The target is the ascorbate-specific PTS system EIIA component from Gammaproteobacteria, and the sequence used may be one domain of it.

Target sequence: MLKALLVEANAIQLQVDAKNWQEALDIAARPLLEHHFINPSYLHAIKTTTEETGPYYVFEDERFALPHARPEDGVNRLGFSLVTLKHPITIQSSPEVDLIIMLCALDGHSHIEQGLRPIFERLSDARIREQLKQATTKEEVLNLL
Starting binder, a 63-residue minibinder: HLSKMWQMVSLFEELYEKGEVDLDNDGDVERLKARMKERPGATDAQVEQAITFLLFLQPRKNQ

Co-folded model of the target and the binder:
């Protein structure tokens, strides 16, 4: 599911240079916008919620972020977008992250197990995270997931 | 951190499927937090993050 959705949206972008967290979110959202997984309101909601509530989707020990917002904020279908950063960034006052997977889901209950399980299981392994960070081809990423 | 988060998310999904928790119900949320805090090594900050993470995966029921 995760791999197929990343391929369908052409949403694997590696060694990206982003100057701040807003640009990193723009880059992650772009393939989802282009393939109609989300509306622009979804990206806006992620940024607004981050500013108002803080970066609840940052996992500091893993240097990883899983940005998302509510389905009614502008999700058209279940999707994922993966970005690795050439230079780590901070999101608000968070510790630095260098891996971003943007998530959009219509129903957080029926797809949480199927969509999030591989992310949490694979990215809990530090060796996998380091290999993802070093990857330069989409094939390398897909073989790690 | 991610494995603890997954344990908390999995607990929520189990209770949700049984009809025992609704994130729009403050009493249910407090009971869920208490169950999450019973897990070894879970911090209050991690529990609050899990609740917020789950909240922003859910549609609003009374929108």
């Amino acid at each position: 599911m995760l791999k197929a959705l990343l391929v369908e949206a052409n949403a694997i972008q590696l060694q990206v240079d982003a100057k701040n967290w807003q640009e990193a979110l723009d880059i992650a959202a772009r393939p989802l916008l282009e393939h109609h997984f989300i509306n622009p309101s979804y990206l806006h909601a992620i940024k607004t919620t981050t500013e108002e509530t803080g970066p609840y989707y940052v996992f500091e020990d893993e240097r990883f972020a899983l940005p998302h917002a509510r389905p009614e904020d502008g999700v058209n279908r279940l999707g994922f977008s993966l970005v690795t950063l050439k230079h780590p960034i901070t999101i608000q006052s968070s510790p630095e992250v260098d891996l971003i997977i943007m998530l959009c889901a219509l129903d957080g209950h029926s797809h949480i197990e199927q969509g999030l399980r591989p992310i949490f299981e694979r990215l809990s392994d530090a060796r996998i995270r380091e290999q993802l960070k070093q990857a330069t081809t989409k094939e390398e990423v897909l073989n790690l997931l | 951190h991610l494995s603890k988060m997954w344990q908390m998310v999995s607990l929520f999904e189990e209770l949700y499927e049984k009809g025992e928790v609704d994130l729009d119900n403050d009493g249910d949320v407090e009971r869920l937090k208490a169950r999450m805090k019973e897990r070894p090594g879970a911090t209050d900050a991690q529990v609050e993050q899990a609740i917020t993470f789950l909240l922003f995966l859910q549609p609003r029921k009374n929108q």

Every structure and every effect on binding described here was computed, not measured, and any of them may be mistaken.

The first step joined two mutations, Y16H/R60F. Y16, on the binder's first helix, packed against the target's H109. R60, in the C-terminal loop, lay over the target's R70 and E72, close to the like charge of R70, while its backbone hydrogen-bonded to E72. Together the changes were predicted to be tolerated, with binding about the same, and the starting design remained the working design. H16 lost its steady contact, whereas F60 kept both the packing and the backbone bond. That preserved contact may be why losing the arginine's charge cost little, though the pair cannot be separated.

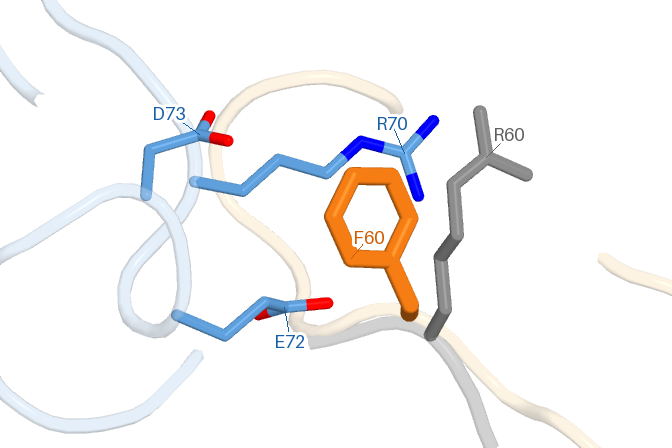
R60F, with the old side chain in gray, the new one in orange and the target's R70, E72 and D73 in blue. Throughout, dashed lines are the polar contacts of just the one model drawn; some don't hold up in repeat predictions, and the text doesn't count them.

The next step was a single mutation, Q49R, on the binder's third helix. The Q49 side chain hydrogen-bonded to the target's backbone at Y56 and V58 and packed on the Y56 ring. Predicted binding was stronger, and R49 entered the working design. The arginine still packed on Y56 and still bonded to the backbone of V58, gave up the bond to the backbone of Y56, and formed a salt bridge with the target's E60. The likely reason is simple charge pairing: a positive side chain had been placed near a negative one.

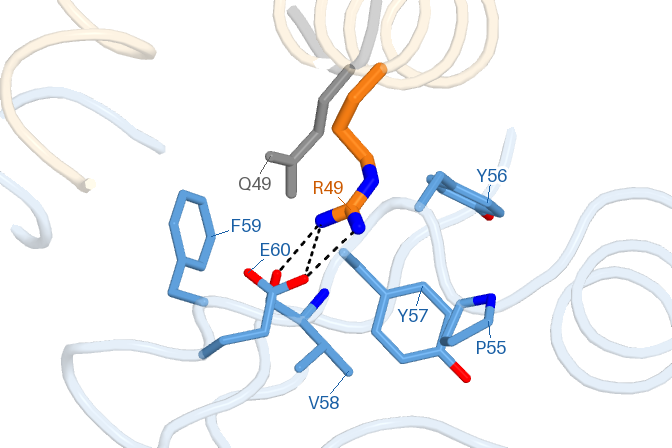
Q49R beside the target's P55, Y56, Y57, V58, F59 and E60.

Q58Y came next, in the loop just after the third helix. Q58 packed on the target's G108, and its backbone hydrogen-bonded to R70. The mutation was predicted to be damaging, so Q58 was kept. Y58 reached I112 as well as G108, but its backbone bond to R70 was gone. Nearby, the binder's L55 and F56 also lost contacts with R70, and R60 no longer packed on E72. The bulkier ring may have disturbed this stretch of the binder, costing more than its own added contact returned.

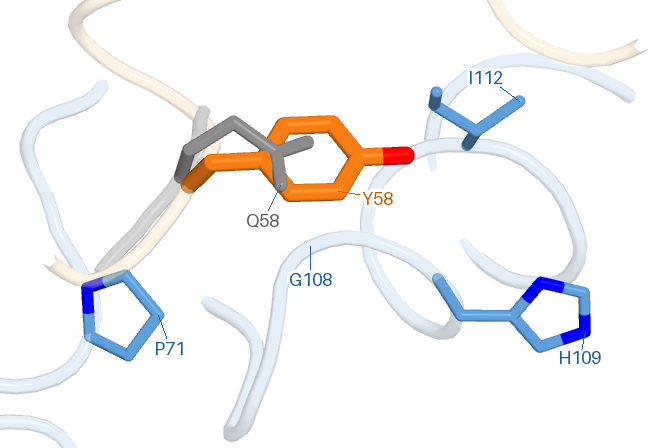
Q58Y beside the target's P71, G108, H109 and I112.

The following step changed both ends of the binder, H1Y/Q63K. H1 packed on the target's D61, while Q63, the last residue, had no steady contact. Predicted binding was weaker, and neither mutation was carried forward. Y1 in fact touched more than H1 had, packing on F59 and D61 with a backbone hydrogen bond to E62, and K63 remained free of the target. The contacts therefore do not explain the loss, and nothing shows which end was responsible.

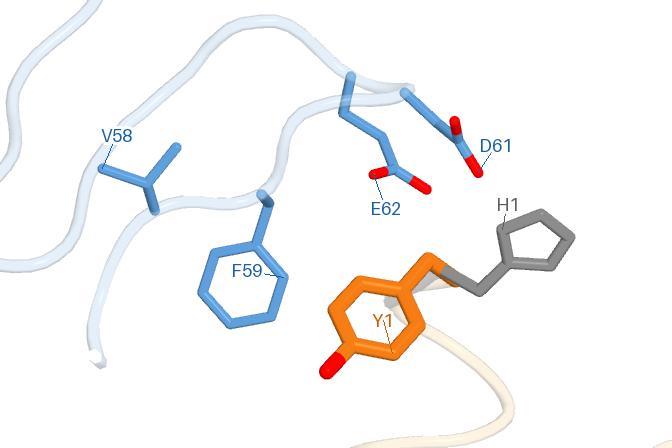
H1Y beside the target's V58, F59, D61 and E62.

F53N tested the middle of the third helix. F53 was buried among the target's Y56, Y57, F59, H68 and L116, with a backbone hydrogen bond to H68. The mutation was predicted to be damaging, and F53 stayed in the working design. N53 touched only Y56, packing on it and hydrogen-bonding to its backbone through the side chain. A small polar side chain probably could not replace a large aromatic one in surroundings this rich in rings and apolar surface.

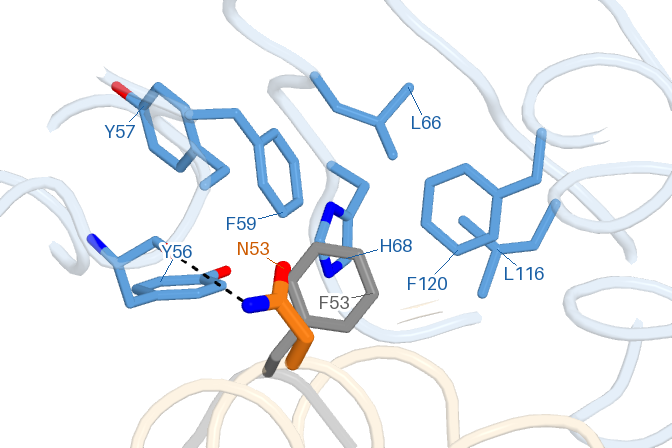
F53N beside the target's Y56, Y57, F59, L66, H68, L116 and F120.

E17D shortened an acidic side chain on the first helix by one carbon. E17 lay at the edge of the interface, just grazing the target's H109. The change was predicted to be tolerated, with no clear gain or loss, and the working design kept E17. D17 had no steady contact, and the binder's E13 exchanged a hydrogen bond with H109 for packing on E113. With so little contact at stake and the charge unchanged, a small effect is unsurprising.

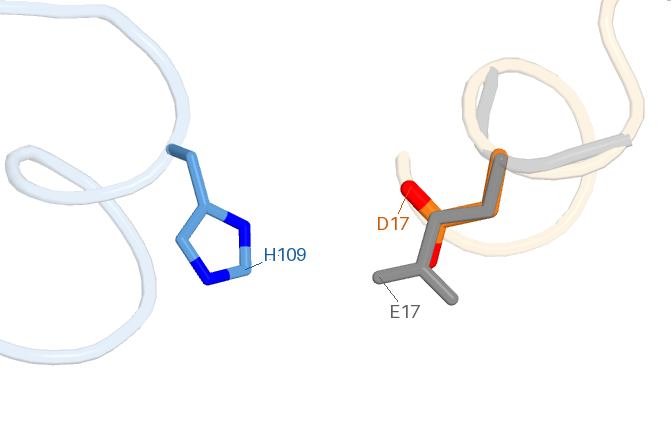
E17D beside the target's H109.

The next step combined W6L on the first helix with P59N in the C-terminal loop. W6 spread across the target's I112, L116, R117 and F120, and P59 packed on P71. Predicted binding was weaker, and both original residues were retained. L6 covered only F120 and E121, while N59 made just light contact with P71, E72 and D107. F53 also lost its backbone hydrogen bond to H68. The smaller apolar surface of leucine is a plausible cause, but P59N may have contributed.

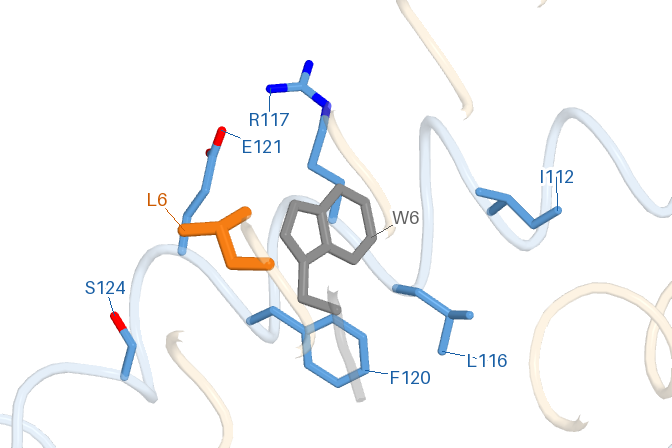
W6L beside the target's I112, L116, R117, F120, E121 and S124.

L57Y followed, near the end of the third helix. L57 packed on the target's H68, H111, I112 and L116, and its backbone hydrogen-bonded to H111. The mutation was predicted to be advantageous, and Y57 joined R49 in the working design. Y57 packed on the same four residues without the backbone bond. Farther away, S3 gained contacts with D61 and E62 while L2 lost some with F59, E62 and F64. Contacts at position 57 alone do not account for the improvement.

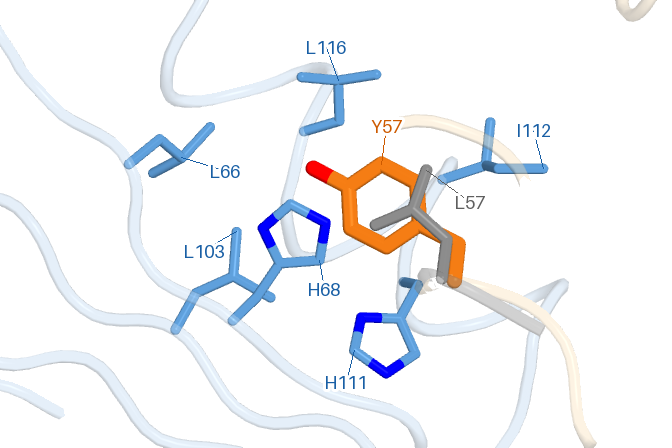
L57Y beside the target's L66, H68, L103, H111, I112 and L116.

One residue earlier, the next step made the mutation F56M. The binder's F56 packed on the target's T49, Y56 and R70. Predicted binding was stronger, and M56 was carried forward. The methionine kept those contacts and added H68 and A69. Elsewhere, Y16 gained packing and a hydrogen bond with E113, while the backbone of L55 lost its bond to R70. A long, flexible, apolar side chain may simply have followed this mixed surface better than a rigid ring.

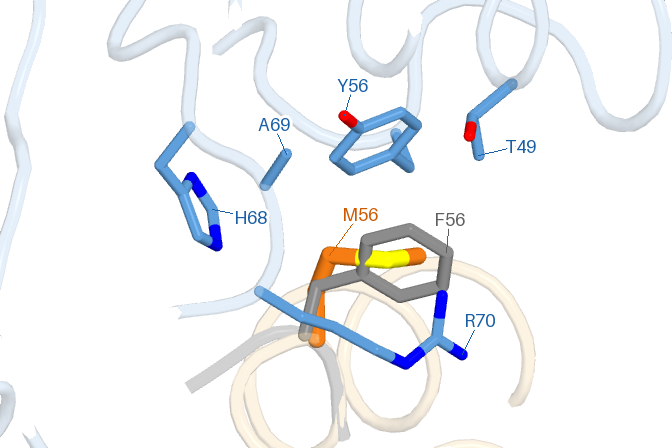
F56M beside the target's T49, Y56, H68, A69 and R70.

The next step paired L23A, in a loop, with L54F, on the third helix. Both leucines lay at the margin of the interface, L23 lightly touching the target's I112 and L54 touching L116. Predicted binding was far weaker, and the working design was unchanged. Neither A23 nor F54 had a steady contact, and Y16 no longer packed on E113. Such slight direct contacts hardly explain so large a drop. The size changes may have upset packing within the binder itself, but the contacts cannot show this.

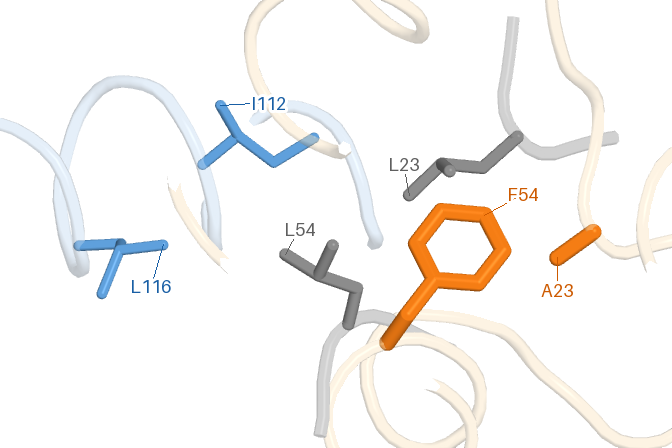
L23A and L54F beside the target's I112 and L116.

K33R/M56H was tried next. K33, on the second helix, had no steady contact; M56 packed on the target's T49, Y56, H68, A69 and R70. The pair was predicted to be damaging, and M56 and K33 both stayed. R33 was as remote from the target as K33 had been, while H56 kept T49, Y56 and R70 but lost H68 and A69. Histidine's shorter, more polar side chain may have suited the site less well, though the K33R change was made at the same time.

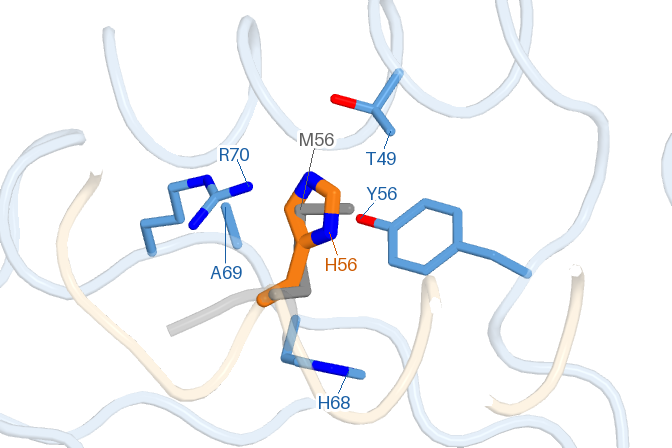
M56H beside the target's T49, Y56, H68, A69 and R70.

Y57L returned position 57 to its starting residue, now with R49 and M56 in place. Y57 packed on the target's G108 and H111. Predicted binding was far weaker, and Y57 was kept. L57 actually touched more, packing on H68, H111, I112 and L116 with a backbone hydrogen bond to H111. However, the whole binder shifted its pose, and S3 lost its packing on E60 and D61 and its backbone bond to E62. That shift, rather than poor local contact, may lie behind the loss.

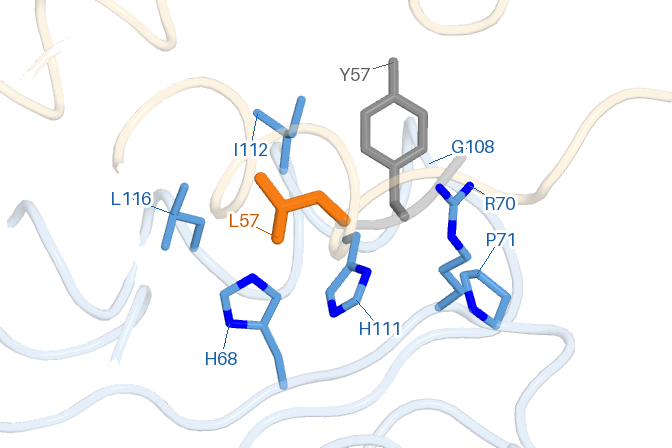
Y57L beside the target's H68, R70, P71, G108, H111, I112 and L116.

E13L, on the first helix, replaced an acidic side chain with an apolar one. E13 packed on the target's F120. The mutation was predicted to be tolerated, leaving binding about the same, and it was not adopted. L13 packed on L116, R117 and F120, and its backbone hydrogen-bonded to R117. In exchange, Y16 lost its hydrogen bond to E113, M56 its contact with H68, and Y57 its contact with G108. Local apolar gains may have been offset by these losses.

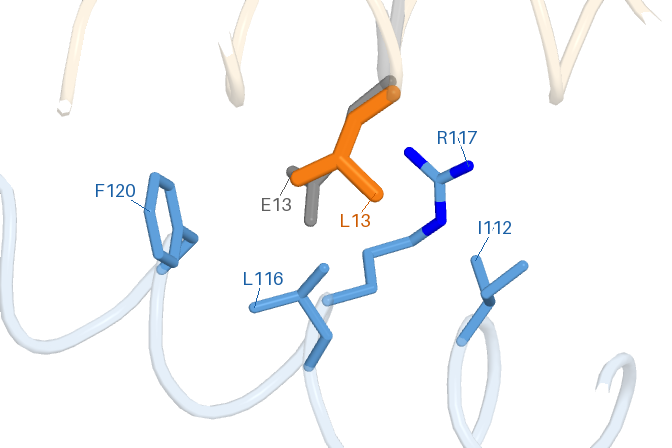
E13L beside the target's I112, L116, R117 and F120.

Position 56 was changed again with M56E. M56 still packed on the target's T49, Y56, H68, A69 and R70. Predicted binding was weaker, and the methionine remained. E56 formed a salt bridge with R70 and kept contact with Y56, H68 and A69, but it lost T49 and came close to the like charge of D73. Repulsion from D73, together with the loss of an apolar side chain, may have outweighed the new salt bridge.

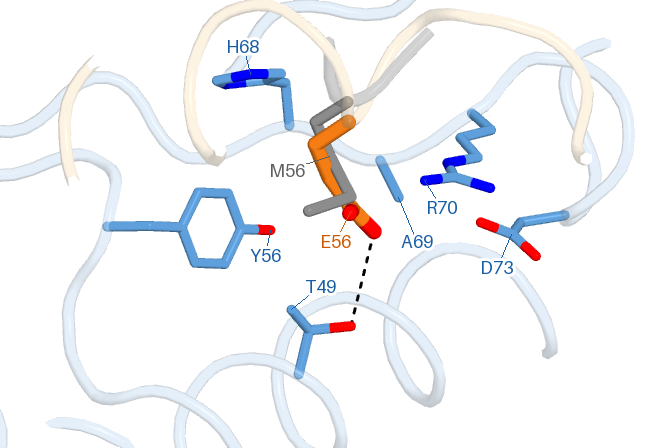
M56E beside the target's T49, Y56, H68, A69, R70 and D73.

The next step joined two mutations already seen singly, E13L/Y57L. E13 packed on the target's F120, and Y57 on G108 and H111. Predicted binding was far stronger, and both leucines entered the working design. L13 again packed on L116, R117 and F120 with a backbone bond to R117; L57 packed on H68 and H111 with a backbone bond to H111. Alone, one had been neutral and the other strongly damaging, so the gain seems to belong to the combination. The contacts do not fully explain why.

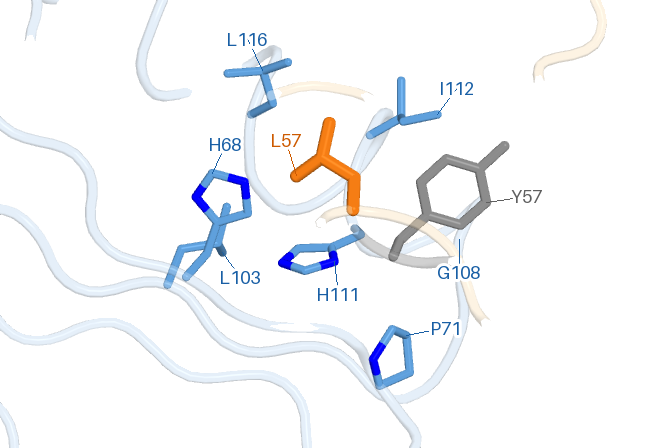
Y57L, made together with E13L, beside the target's H68, P71, L103, G108, H111, I112 and L116.

R60E then reversed the charge at position 60. R60 packed on the target's R70 and E72, formed salt bridges with E72 and D73, and hydrogen-bonded to E72 through its backbone, all while close to the like charge of R70. The mutation was predicted to be tolerated, with little change, and R60 was kept. E60 still packed on R70 and held the backbone bond, but now sat near the like charge of E72. With both charges present on the target here, gains and losses may roughly cancel.

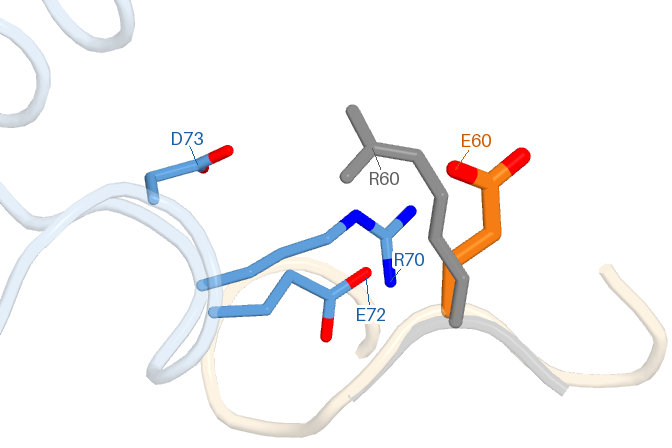
R60E beside the target's R70, E72 and D73.

The last step was L55K/M56N, at neighboring positions on the third helix. The backbones of both residues hydrogen-bonded to the target's R70, and the M56 side chain packed on T49, Y56, A69 and R70. Predicted binding was about the same, and the working design did not change. K55 and N56 kept their backbone bonds, but N56 packed only on Y56. Those surviving bonds, and new contacts from T52 to T53, L57 to I112 and Q58 to G108, may have compensated.

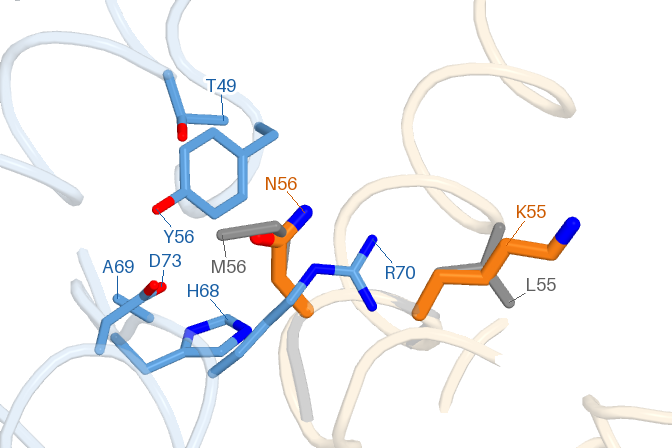
L55K and M56N beside the target's T49, Y56, H68, A69, R70 and D73.

The best design overall was therefore the one reached with E13L/Y57L. It differs from the start by E13L, Q49R and F56M, with position 57 back to leucine, and its predicted binding is far stronger than the starting design's.

Final binder: HLSKMWQMVSLFLELYEKGEVDLDNDGDVERLKARMKERPGATDAQVERAITFLLMLQPRKNQ

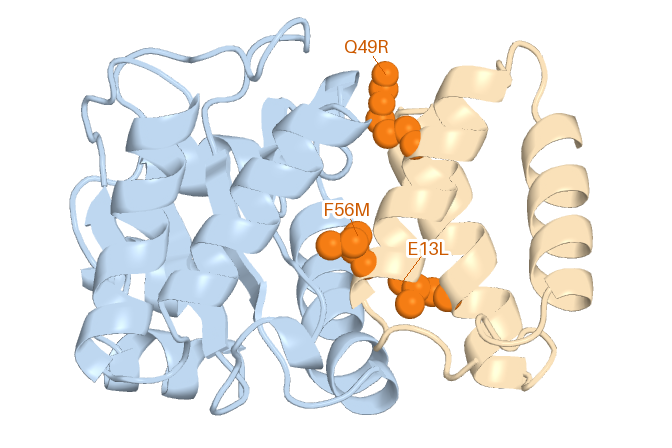
The whole final complex, with the target in pale blue, the binder in pale orange and the side chains that differ from the start as orange spheres.

The predictions favor a binder that gives this target apolar and aromatic side chains from its first and third helices. F53 is the clearest case: it needs a large aromatic to fill the space among Y56, F59, H68 and L116, and asparagine fell short. W6 appears to play a similar part over F59, F64 and F120, although its replacement was tested only alongside P59N. Position 56 favors a flexible apolar side chain such as methionine; glutamate was worse there, histidine was worse in a pair, and asparagine was tolerated in a pair.

Positions 13 and 57 should be chosen together. Leucine at 57 was predicted to be poor beside E13 but very good beside L13. At position 49, arginine is favored near the acidic E60, although in the final model it is seen only packing on Y56.

Around R70 and E72, the binder's backbone does much of the work. Position 60 accepted arginine, glutamate and, in a pair, phenylalanine, while its backbone bond to E72 persisted. What to avoid is a bulky ring at 58, where the backbone bond to R70 was lost, and an acidic side chain at 56, near D73. Caution is also due at L23 and L54, whose joint replacement was predicted to be very costly despite their slight contact with the target.